The starting design is a minibinder of 77 residues, built as two helices, and the model can't place it on its target with any confidence. So there is no reliable list of contacts to begin from, only a sequence and a surface to explore. The target is a Sel1 repeat family protein from Bacteroidales, possibly a single domain of it; Sel1 repeats are short helical pairs that stack into a curved scaffold. Its chain is rich in acidic and aromatic residues, which offer a binder partners for charge pairing, hydrogen bonding and packing.

Target: MEKKDEFEGIPRNNSRIILCYSDKAEDWGWTKEYIEDVYNLITGDPDSEYLEDEGLQNDIGCMFENGLFGPKNISEAVKWYEKSVAQGNDYAKSNLADIFRKGTGGYTIDMKRAFELYKSCGFPYAHYRVGEFYEKGWGTEVNIAEAKRYYRLAYQEGHPLAKKKLEEFNFME

Starting design: MPSEKAKELRREIREATYELEKRKAFYYELLEETRGLPGEVKERLRREYEEEIEKAKRRLERLRSEYGALIVAERSR

Folding the sequences together gives this model.
């Protein structure tokens, strides 16, 4: 029985792009097989109707961002996130917003763009971020009433840090 | 060309992805905002969120494995 794994010891000049499975992929619930299936789809059938799915487009963006197809490629990740955002995918909006908020991969920080993306999301992480943006005037004018509203929304949805923010407003007012 | 089964799996994957991303976002916020809290409080909170993250990961892994297999089986050409 041969025990040698094709992915172990593969020279860097091999045309297969997934050279090593990473523990980070497991943290996001991606198996090596799924990553390989997605890679083979984008390289072997780039016109597939599967690639029009906004959820898969977000997955592809994440895989490029996190280096699951080779070295991290933030510019390619952004292209796939933008396709997914155009179809209303909230996770892609949040992922793209994080890139603009942090300046990931050498992107210029763009707080206004990040604010708009988070505000258009419908889940707790993004609502907490919108609250911060209103509180600090990032990408928008300071608006404490809206900050409280978004923090309250995030709190009602289970965001653990939102409660602390609401208590701070009550204490400091 | 995607089958109805593939479309159903995509919907389930979208739901499972929401759960995982929500848990991960809370975990990152937790780490960032609790630096000054007592170690016992941080450890309890960490365990709670790590358990929920693990549940969401396992569900997503199963669904994505099924979806990947459909992509392979249903490719024309």
């Amino acid at each position: 029985m041969e025990k040698k794994d094709e992915f172990e010891g593969i020279p860097r000049n091999n045309s297969r792009i997934i050279l090593c499975y990473s523990d980070k992929a497991e943290d996001w619930g991606w198996t090596k097989e799924y990553i390989e299936d997605v890679y083979n789809l984008i390289t072997g059938d780039p016109d597939s109707e599967y690639l029009e799915d906004e959820g898969l487009q977000n997955d592809i963006g994440c895989m490029f961002e996190n280096g699951l197809f080779g070295p991290k490629n933030i510019s390619e990740a952004v292209k796939w996130y933008e396709k997914s955002v155009a179809q209303g995918n909230d996770y892609a909006k949040s992922n793209l917003a994080d890139i603009f908020r942090k300046g990931t991969g050498g992107y210029t920080i763009d707080m206004k763009r990040a604010f708009e993306l988070y505000k258009s999301c419908g889940f707790p992480y993004a609502h907490y971020r919108v609250g911060e943006f209103y509180e600090k005037g990032w990408g928008t004018e300071v608006n404490i009433a809206e900050a409280k509203r978004y923090y309250r929304l995030a709190y009602q949805e289970g965001h653990p840090l939102a409660k602390k923010k609401l208590e701070e407003f009550n204490f400091m007012e | 060309m995607p089958s109805e089964k593939a479309k159903e799996l995509r919907r389930e994957i979208r739901e499972a992805t929401y759960e995982l991303e929500k848990r991960k976002a809370f975990y990152y916020e937790l780490l960032e905002e609790t630096r000054g809290l007592p170690g016992e409080v941080k450890e309890r909170l960490r365990r709670e969120y790590e358990e929920e993250i693990e549940k969401a990961k396992r569900r997503l892994e199963r669904l994505r494995s099924e979806y990947g297999a459909l992509i392979v089986a249903e490719r024309s050409r």

Everything here, structures and outcomes alike, is computed: a model judges how good each interface looks, and nothing has been measured in a lab. Each design makes one or more swaps on the baseline, meaning the best design so far, and replaces it only if the prediction improves. Try guessing each answer before reading on.

What if the first design makes the swaps Leu60→Met/Arg75→Lys, both in the binder's second helix? Together they are predicted to be deleterious, so the baseline stays as it is. Both are conservative: one greasy side chain for another, one positive charge for another. Neither version is placed confidently, so contacts can't explain the drop.

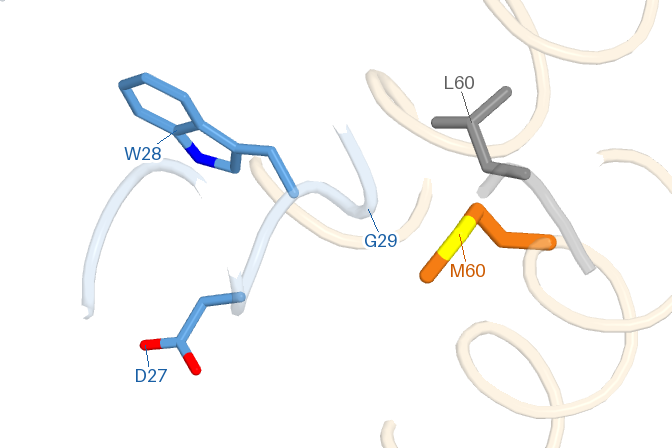
Close-up of Leu60→Met, with the old side chain in gray, the new one in orange and the target's Asp27, Trp28 and Gly29 in blue. These views use one predicted model apiece and draw its polar contacts as dashes; the text follows the consensus of the predictions, so the two can differ.

What does Arg10→Phe do, in the first helix? This single swap is predicted to be deleterious, and the baseline keeps Arg10. A long, positively charged side chain gives way to a flat, uncharged aromatic one. With so many acidic residues on the target, losing the charge may matter, but the placement is too uncertain to show which partner is lost.

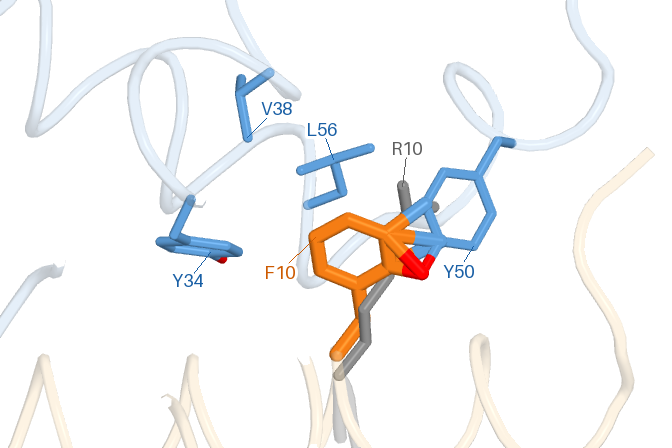
Arg10→Phe, with the old binder laid onto the new pose, near the target's Tyr34, Val38, Tyr50 and Leu56.

Can the first helix take two smaller side chains, Arg14→Ala/Phe26→Leu? The pair is predicted to be deleterious and is dropped. One swap removes a charge and the other an aromatic ring, but they were made together and without a dependable pose, so the loss can't be assigned to either.

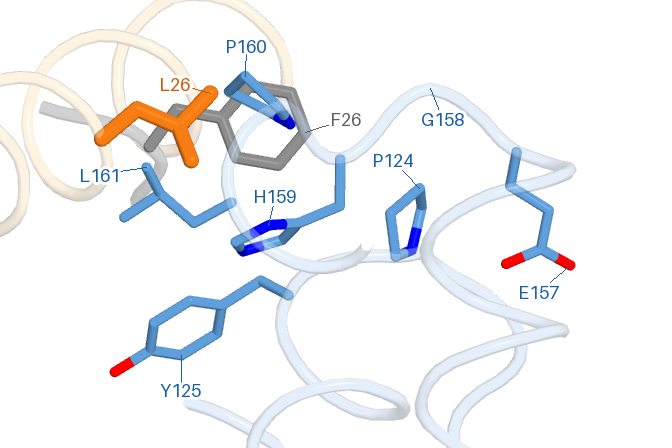
Close-up of Phe26→Leu near the target's Pro124, Tyr125, Glu157, Gly158, His159, Pro160 and Leu161.

Does position 10 accept a different positive charge, in the design Arg10→Lys/Glu61→Asn? The modelled interface deteriorates, and the baseline is unchanged. Lysine keeps the charge of arginine but can form fewer hydrogen bonds, which might be part of the answer. Glu61, in the second helix, changes at the same time, and no reliable contacts separate the two.

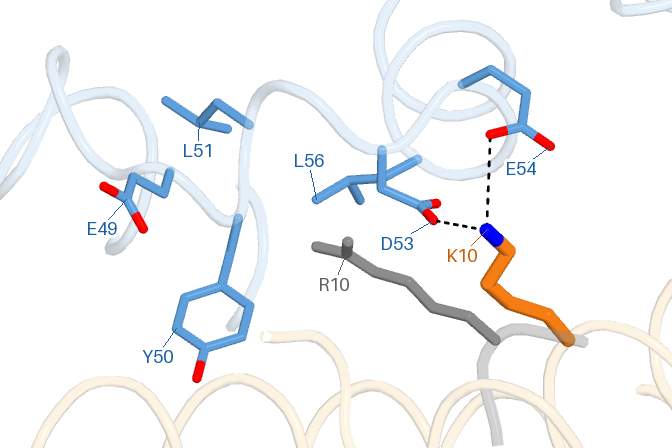
Close-up of Arg10→Lys near the target's Glu49, Tyr50, Leu51, Asp53, Glu54 and Leu56.

Would more aromatic bulk near the end of the second helix help, as in Ile71→Phe/Glu74→Trp? This design too is predicted to be deleterious, and neither swap is kept. Two large rings replace a branched aliphatic side chain and an acid. Large side chains can be hard to accommodate, but with no trustworthy pose that remains a guess.

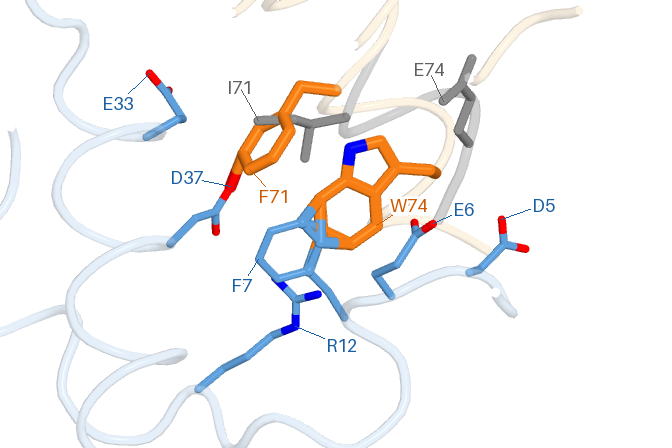
Ile71→Phe/Glu74→Trp, with the old binder laid onto the new pose, near the target's Asp5, Glu6, Phe7, Arg12, Glu33 and Asp37.

How does a single aromatic swap fare in the middle of the first helix, Leu20→Phe? It is predicted to be beneficial, and Phe20 joins the baseline. The new ring now has definite neighbors, resting against the target's Asp27 and Trp28. A likely reason is that an aromatic side chain suits the company of Trp28 better than leucine does.

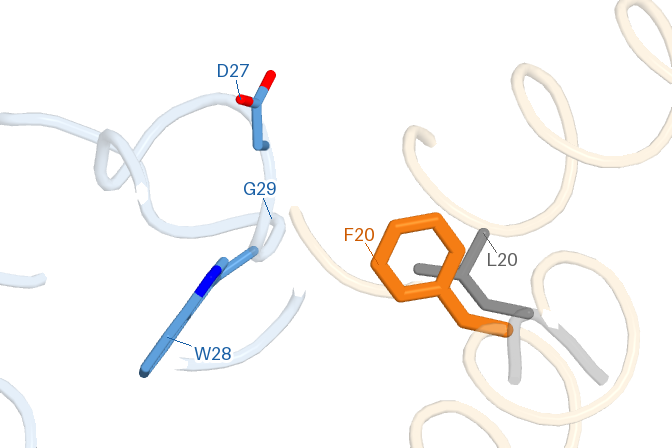
Leu20→Phe, with the old binder laid onto the new pose, near the target's Asp27, Trp28 and Gly29.

What follows from trading an acid for a flexible hydrophobic side chain with Glu61→Met? The swap is predicted to be beneficial, and Met61 is carried forward. Glu61 already lies against the target's Gly29 and Thr31; Met61 keeps both and adds Glu26. Removing a negative charge from beside that acid probably helps. Elsewhere, the binder's Arg10 gains a salt bridge with Asp59, as well as packing and a hydrogen bond to the backbone of Gly55.

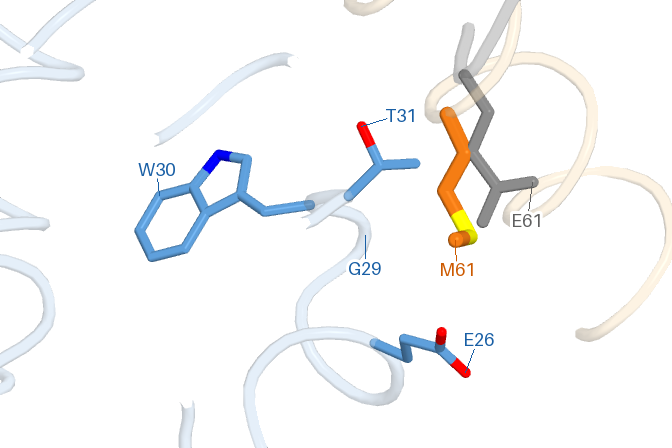
Close-up of Glu61→Met near the target's Glu26, Gly29, Trp30 and Thr31.

Can two second-helix positions become more polar, with Ser65→Asn/Val72→Ser? Yes: the modelled interface improves, and both swaps enter the baseline. Ser65 has a hydrogen bond to the target's Thr31; Asn65 keeps it and, perhaps because it is larger, also packs there. Val72 leans on Asp37, while Ser72 makes only slight contact with it. The backbone of the binder's Ala69 now hydrogen-bonds to Asp37. The two swaps can't be credited separately.

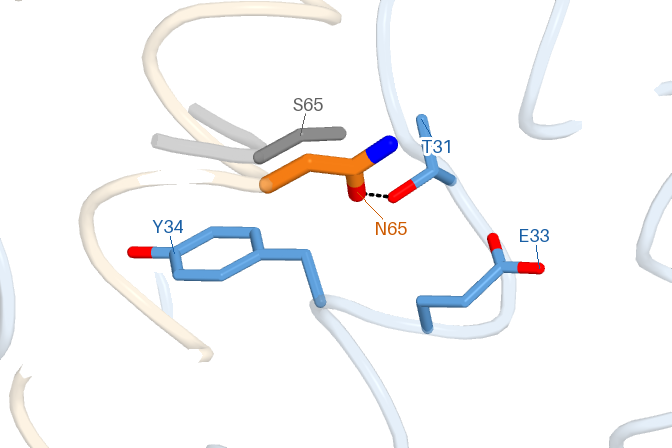
Close-up of Ser65→Asn near the target's Thr31, Glu33 and Tyr34.

What if the first helix takes on two aspartates, Arg14→Asp/Glu29→Asp? The pair is predicted to be beneficial, and both are kept. It is a mixed picture. Arg14 gives up a salt bridge with the target's Glu54, and Asp14 only grazes Gly55 and Tyr91. Asp29, by contrast, gains a hydrogen bond to His159 and packs against His159 and Leu161, where Glu29 had only marginal contacts. The polar partner at His159 may outweigh the lost salt bridge, but the contacts don't settle it.

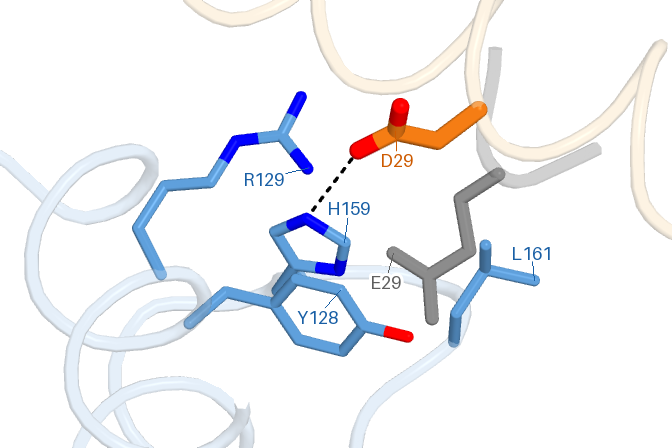
Glu29→Asp, with the old binder laid onto the new pose, near the target's Tyr128, Arg129, His159 and Leu161.

Does the first helix gain from Lys5→Arg/Thr17→Phe? The design is predicted to be neutral, and the baseline stays put. Residue 5 has no steady contact with the target in either form. Residue 17 lies against Tyr91 both before and after, but the hydrogen bond from the backbone of the binder's Tyr18 to Tyr91 is lost. That loss may cancel whatever the larger ring adds.

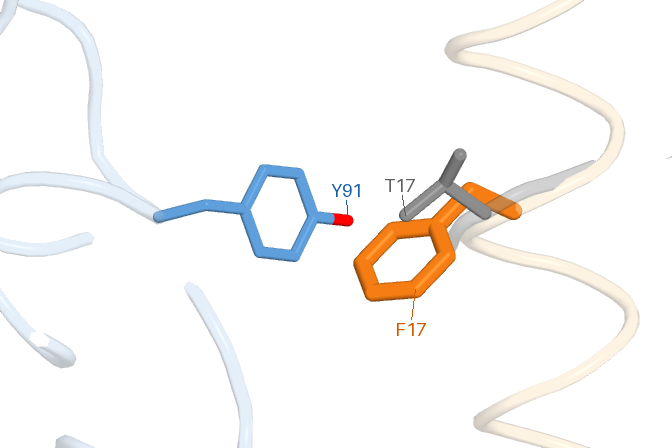
Close-up of Thr17→Phe, made together with Lys5→Arg, near the target's Tyr91.

And Thr17→Phe on its own? It is also predicted to be neutral, so the baseline still has Thr17. The contacts tell the same story: packing on the target's Tyr91 is kept, and the backbone hydrogen bond from Tyr18 is lost. On this baseline, the extra aromatic surface seems to buy nothing overall.

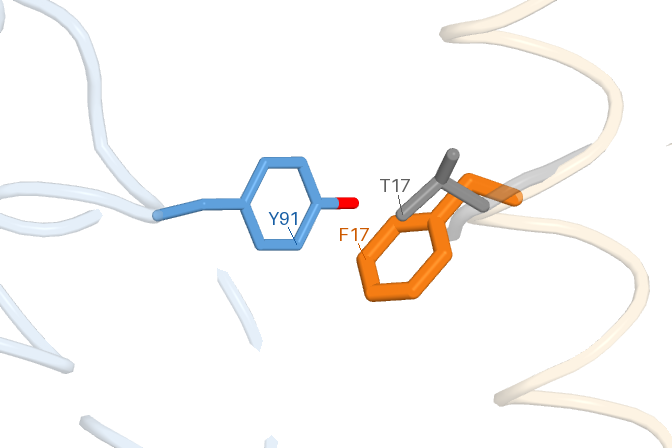
Close-up of Thr17→Phe as a single swap near the target's Tyr91.

How much change can the interface absorb at once, with Arg10→Gln/Ala25→Val/Tyr67→Trp/Glu74→Asn? This design is predicted to be strongly deleterious, and all four swaps are discarded. Arg10 has salt bridges with the target's Asp53 and Asp59 and a hydrogen bond to Tyr34; Gln10 only brushes Asp53. Glu74 loses its hydrogen bond to Tyr50, and Trp67 keeps Tyr50 but not Tyr34. Val25 does gain contact with Tyr125. Neutral glutamine can't form salt bridges, a plausible part of the loss, though four swaps share the blame.

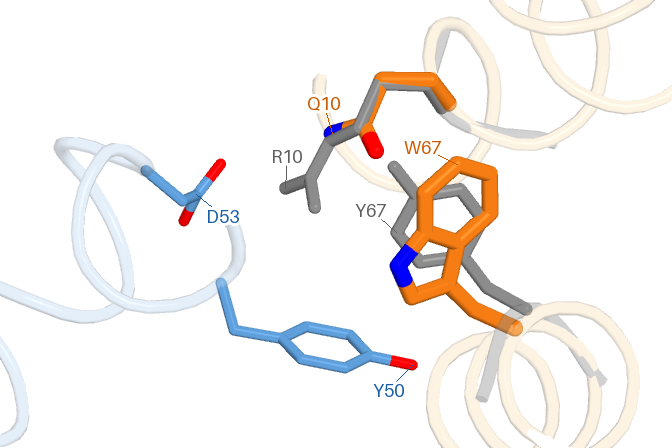
Arg10→Gln/Tyr67→Trp, with the old binder laid onto the new pose, near the target's Tyr50 and Asp53.

What if Arg10→Gln comes with a quieter partner, Leu30→Val? The modelled interface again deteriorates badly, and the baseline is untouched. Residue 30 has no steady contact with the target in either form, so suspicion falls on position 10, without proof. Gln10 still packs on Asp53 but loses the salt bridges to Asp53 and Asp59 and the hydrogen bond to Tyr34. Again, the missing positive charge is the simplest explanation.

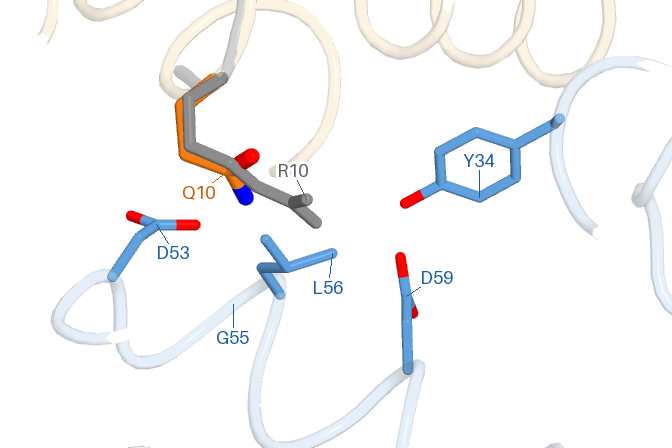
Close-up of Arg10→Gln near the target's Tyr34, Asp53, Gly55, Leu56 and Asp59.

Can the two ends of the binder change together, with Pro2→Ser/Arg75→Phe? They are predicted to be deleterious, and neither is adopted. Pro2 packs against the target's Glu49 and Tyr50; Ser2 has a hydrogen bond to Tyr50 instead. Arg75 lies along Leu41 and Asp45, and Phe75 shifts to Gly44 and Asp45. Putting an uncharged ring beside Asp45 may cost something. Contacts from the binder's Lys57 to Asp27 and from Ser72 to Asp37 also disappear.

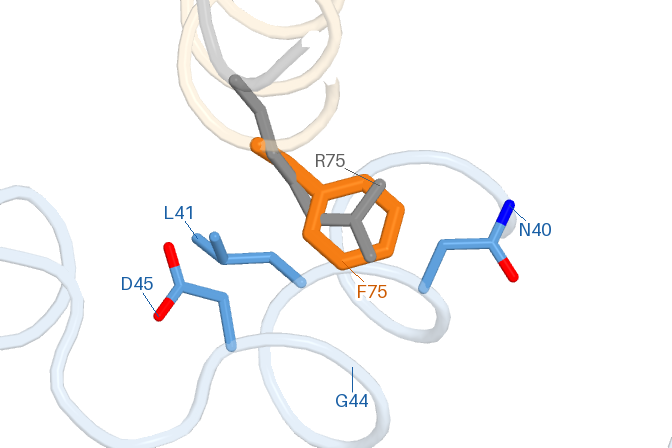
Close-up of Arg75→Phe near the target's Asn40, Leu41, Gly44 and Asp45.

What about four first-helix swaps together, Lys5→Arg/Ala6→Leu/Thr17→Phe/Arg23→Lys? The set is predicted to be beneficial, and all four join the baseline. Ala6 and Leu6 both pack on the target's Tyr50, Leu6 with more hydrophobic surface, which may help. Residues 5 and 23 have no steady contact before or after, and residue 17 stays on Tyr91. Lys5→Arg/Thr17→Phe was neutral on an earlier baseline, which points toward the other two swaps without proving their role. Arg75 also gains a salt bridge with Asp45.

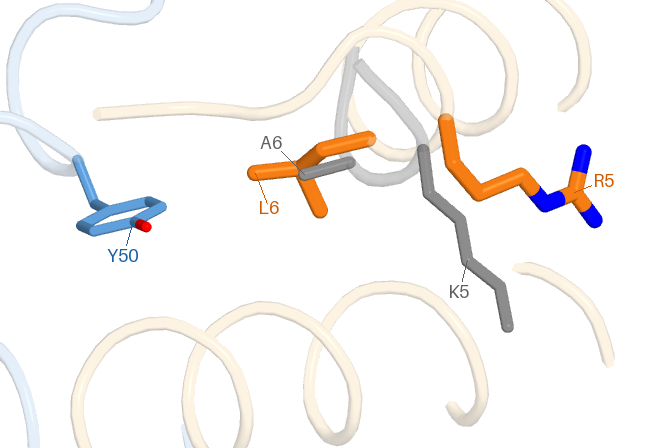
Close-up of Lys5→Arg/Ala6→Leu near the target's Tyr50.

Can the first helix be reworked again, with Ile13→Val/Phe26→Val/Asp29→Arg? The modelled interface improves, and all three swaps are carried forward. Asp29 has by now lost its hold on His159 and makes only slight contact with Pro160. Arg29 hydrogen-bonds to both the side chain and the backbone of the target's Tyr155, and packs on Tyr155 and Gly158. Its longer reach is a likely contributor. Residue 13 has no steady contact in either form, and residue 26 grazes Gly158 in both, so the contacts show no role for them.

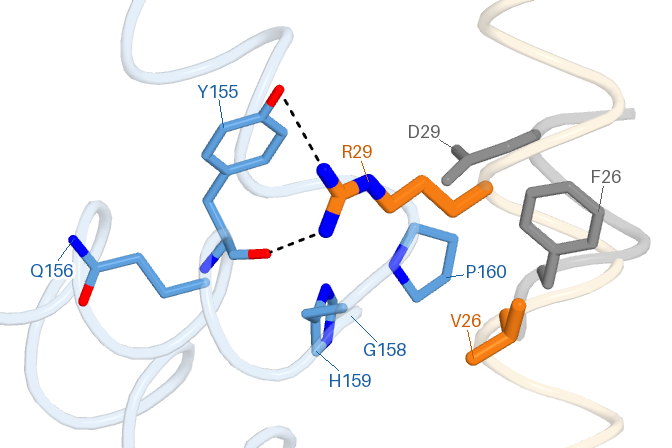
Close-up of Phe26→Val/Asp29→Arg near the target's Tyr155, Gln156, Gly158, His159 and Pro160.

Does it matter if an aromatic and a charge are exchanged in Tyr28→Asp/Arg75→Leu? The pair is predicted to be neutral, and the baseline keeps Tyr28 and Arg75. Residue 28 packs on the target's Pro160 in both forms. Arg75 touches Leu41 and Tyr50, while Leu75 keeps only Tyr50. Arg75 no longer contacts Asp45 in this baseline, which may be why losing its charge costs so little here.

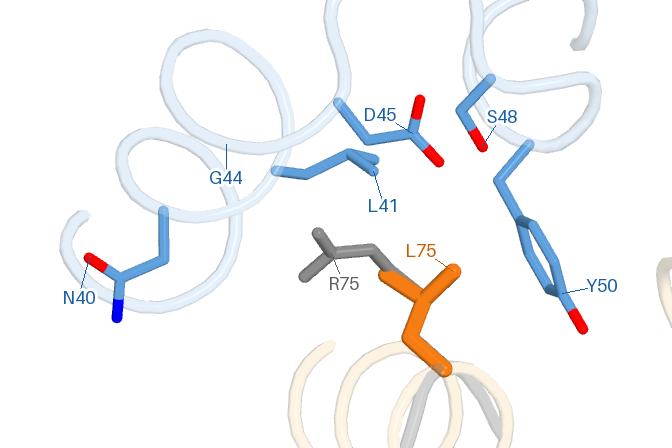
Close-up of Arg75→Leu near the target's Asn40, Leu41, Gly44, Asp45, Ser48 and Tyr50.

The best design is therefore the baseline that carries Ile13→Val/Phe26→Val/Asp29→Arg and every swap kept before it. It is predicted to be far better than the starting design, and its modelled pose is now confident.

Final design: MPSERLKELRREVDEAFYEFEKKKAVYYRLLEETRGLPGEVKERLRREYEEEIEKAKRRLMRLRNEYGALISAERSR

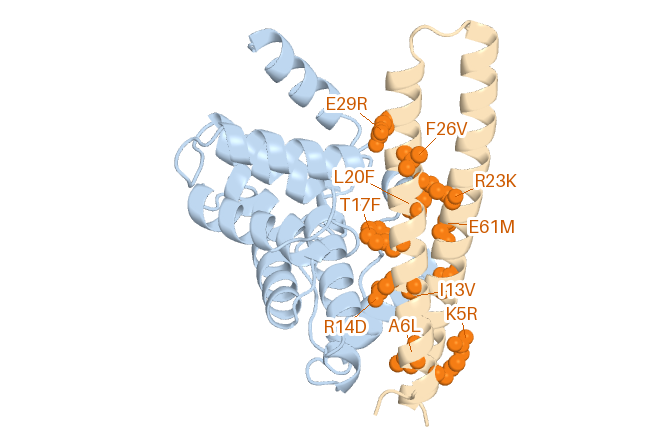
The whole final complex, with the target in pale blue, the binder in pale orange and the side chains that differ from the start as orange spheres.

What does this target want from a binder? The predictions favor arginine at position 10 above all. It reaches the acidic patch of Asp53 and Asp59, along with Tyr34 and Gly55, and every replacement tried there (phenylalanine, lysine, glutamine) fares worse, although only phenylalanine was tested alone. The second helix also uses positive charge: Arg64 hydrogen-bonds to the backbone of Trp28 and Gly29, and Lys57 lies against Asp27.

Hydrophobic side chains are favored where the target offers surface to cover. Phe20 against Trp28 and Met61 beside Glu26, Gly29 and Thr31 are the clearest cases, each beneficial as a single swap. Leu6 on Tyr50 looks promising but arrived in a group. Phe17 on Tyr91 is tolerated rather than needed.

Polar side chains suit Thr31 and Asp37, where Asn65 and Ser72 hydrogen-bond, and Glu74 does the same with Tyr50. At position 29, a long arginine that can reach Tyr155 is part of the best design, though its partners in that design share the credit.

What to avoid is mainly the loss of Arg10's charge and hydrogen bonds. Large aromatics at positions 71 and 74, and phenylalanine at 75, also appear only in designs that do worse, always alongside other swaps, so treat them with caution rather than as forbidden.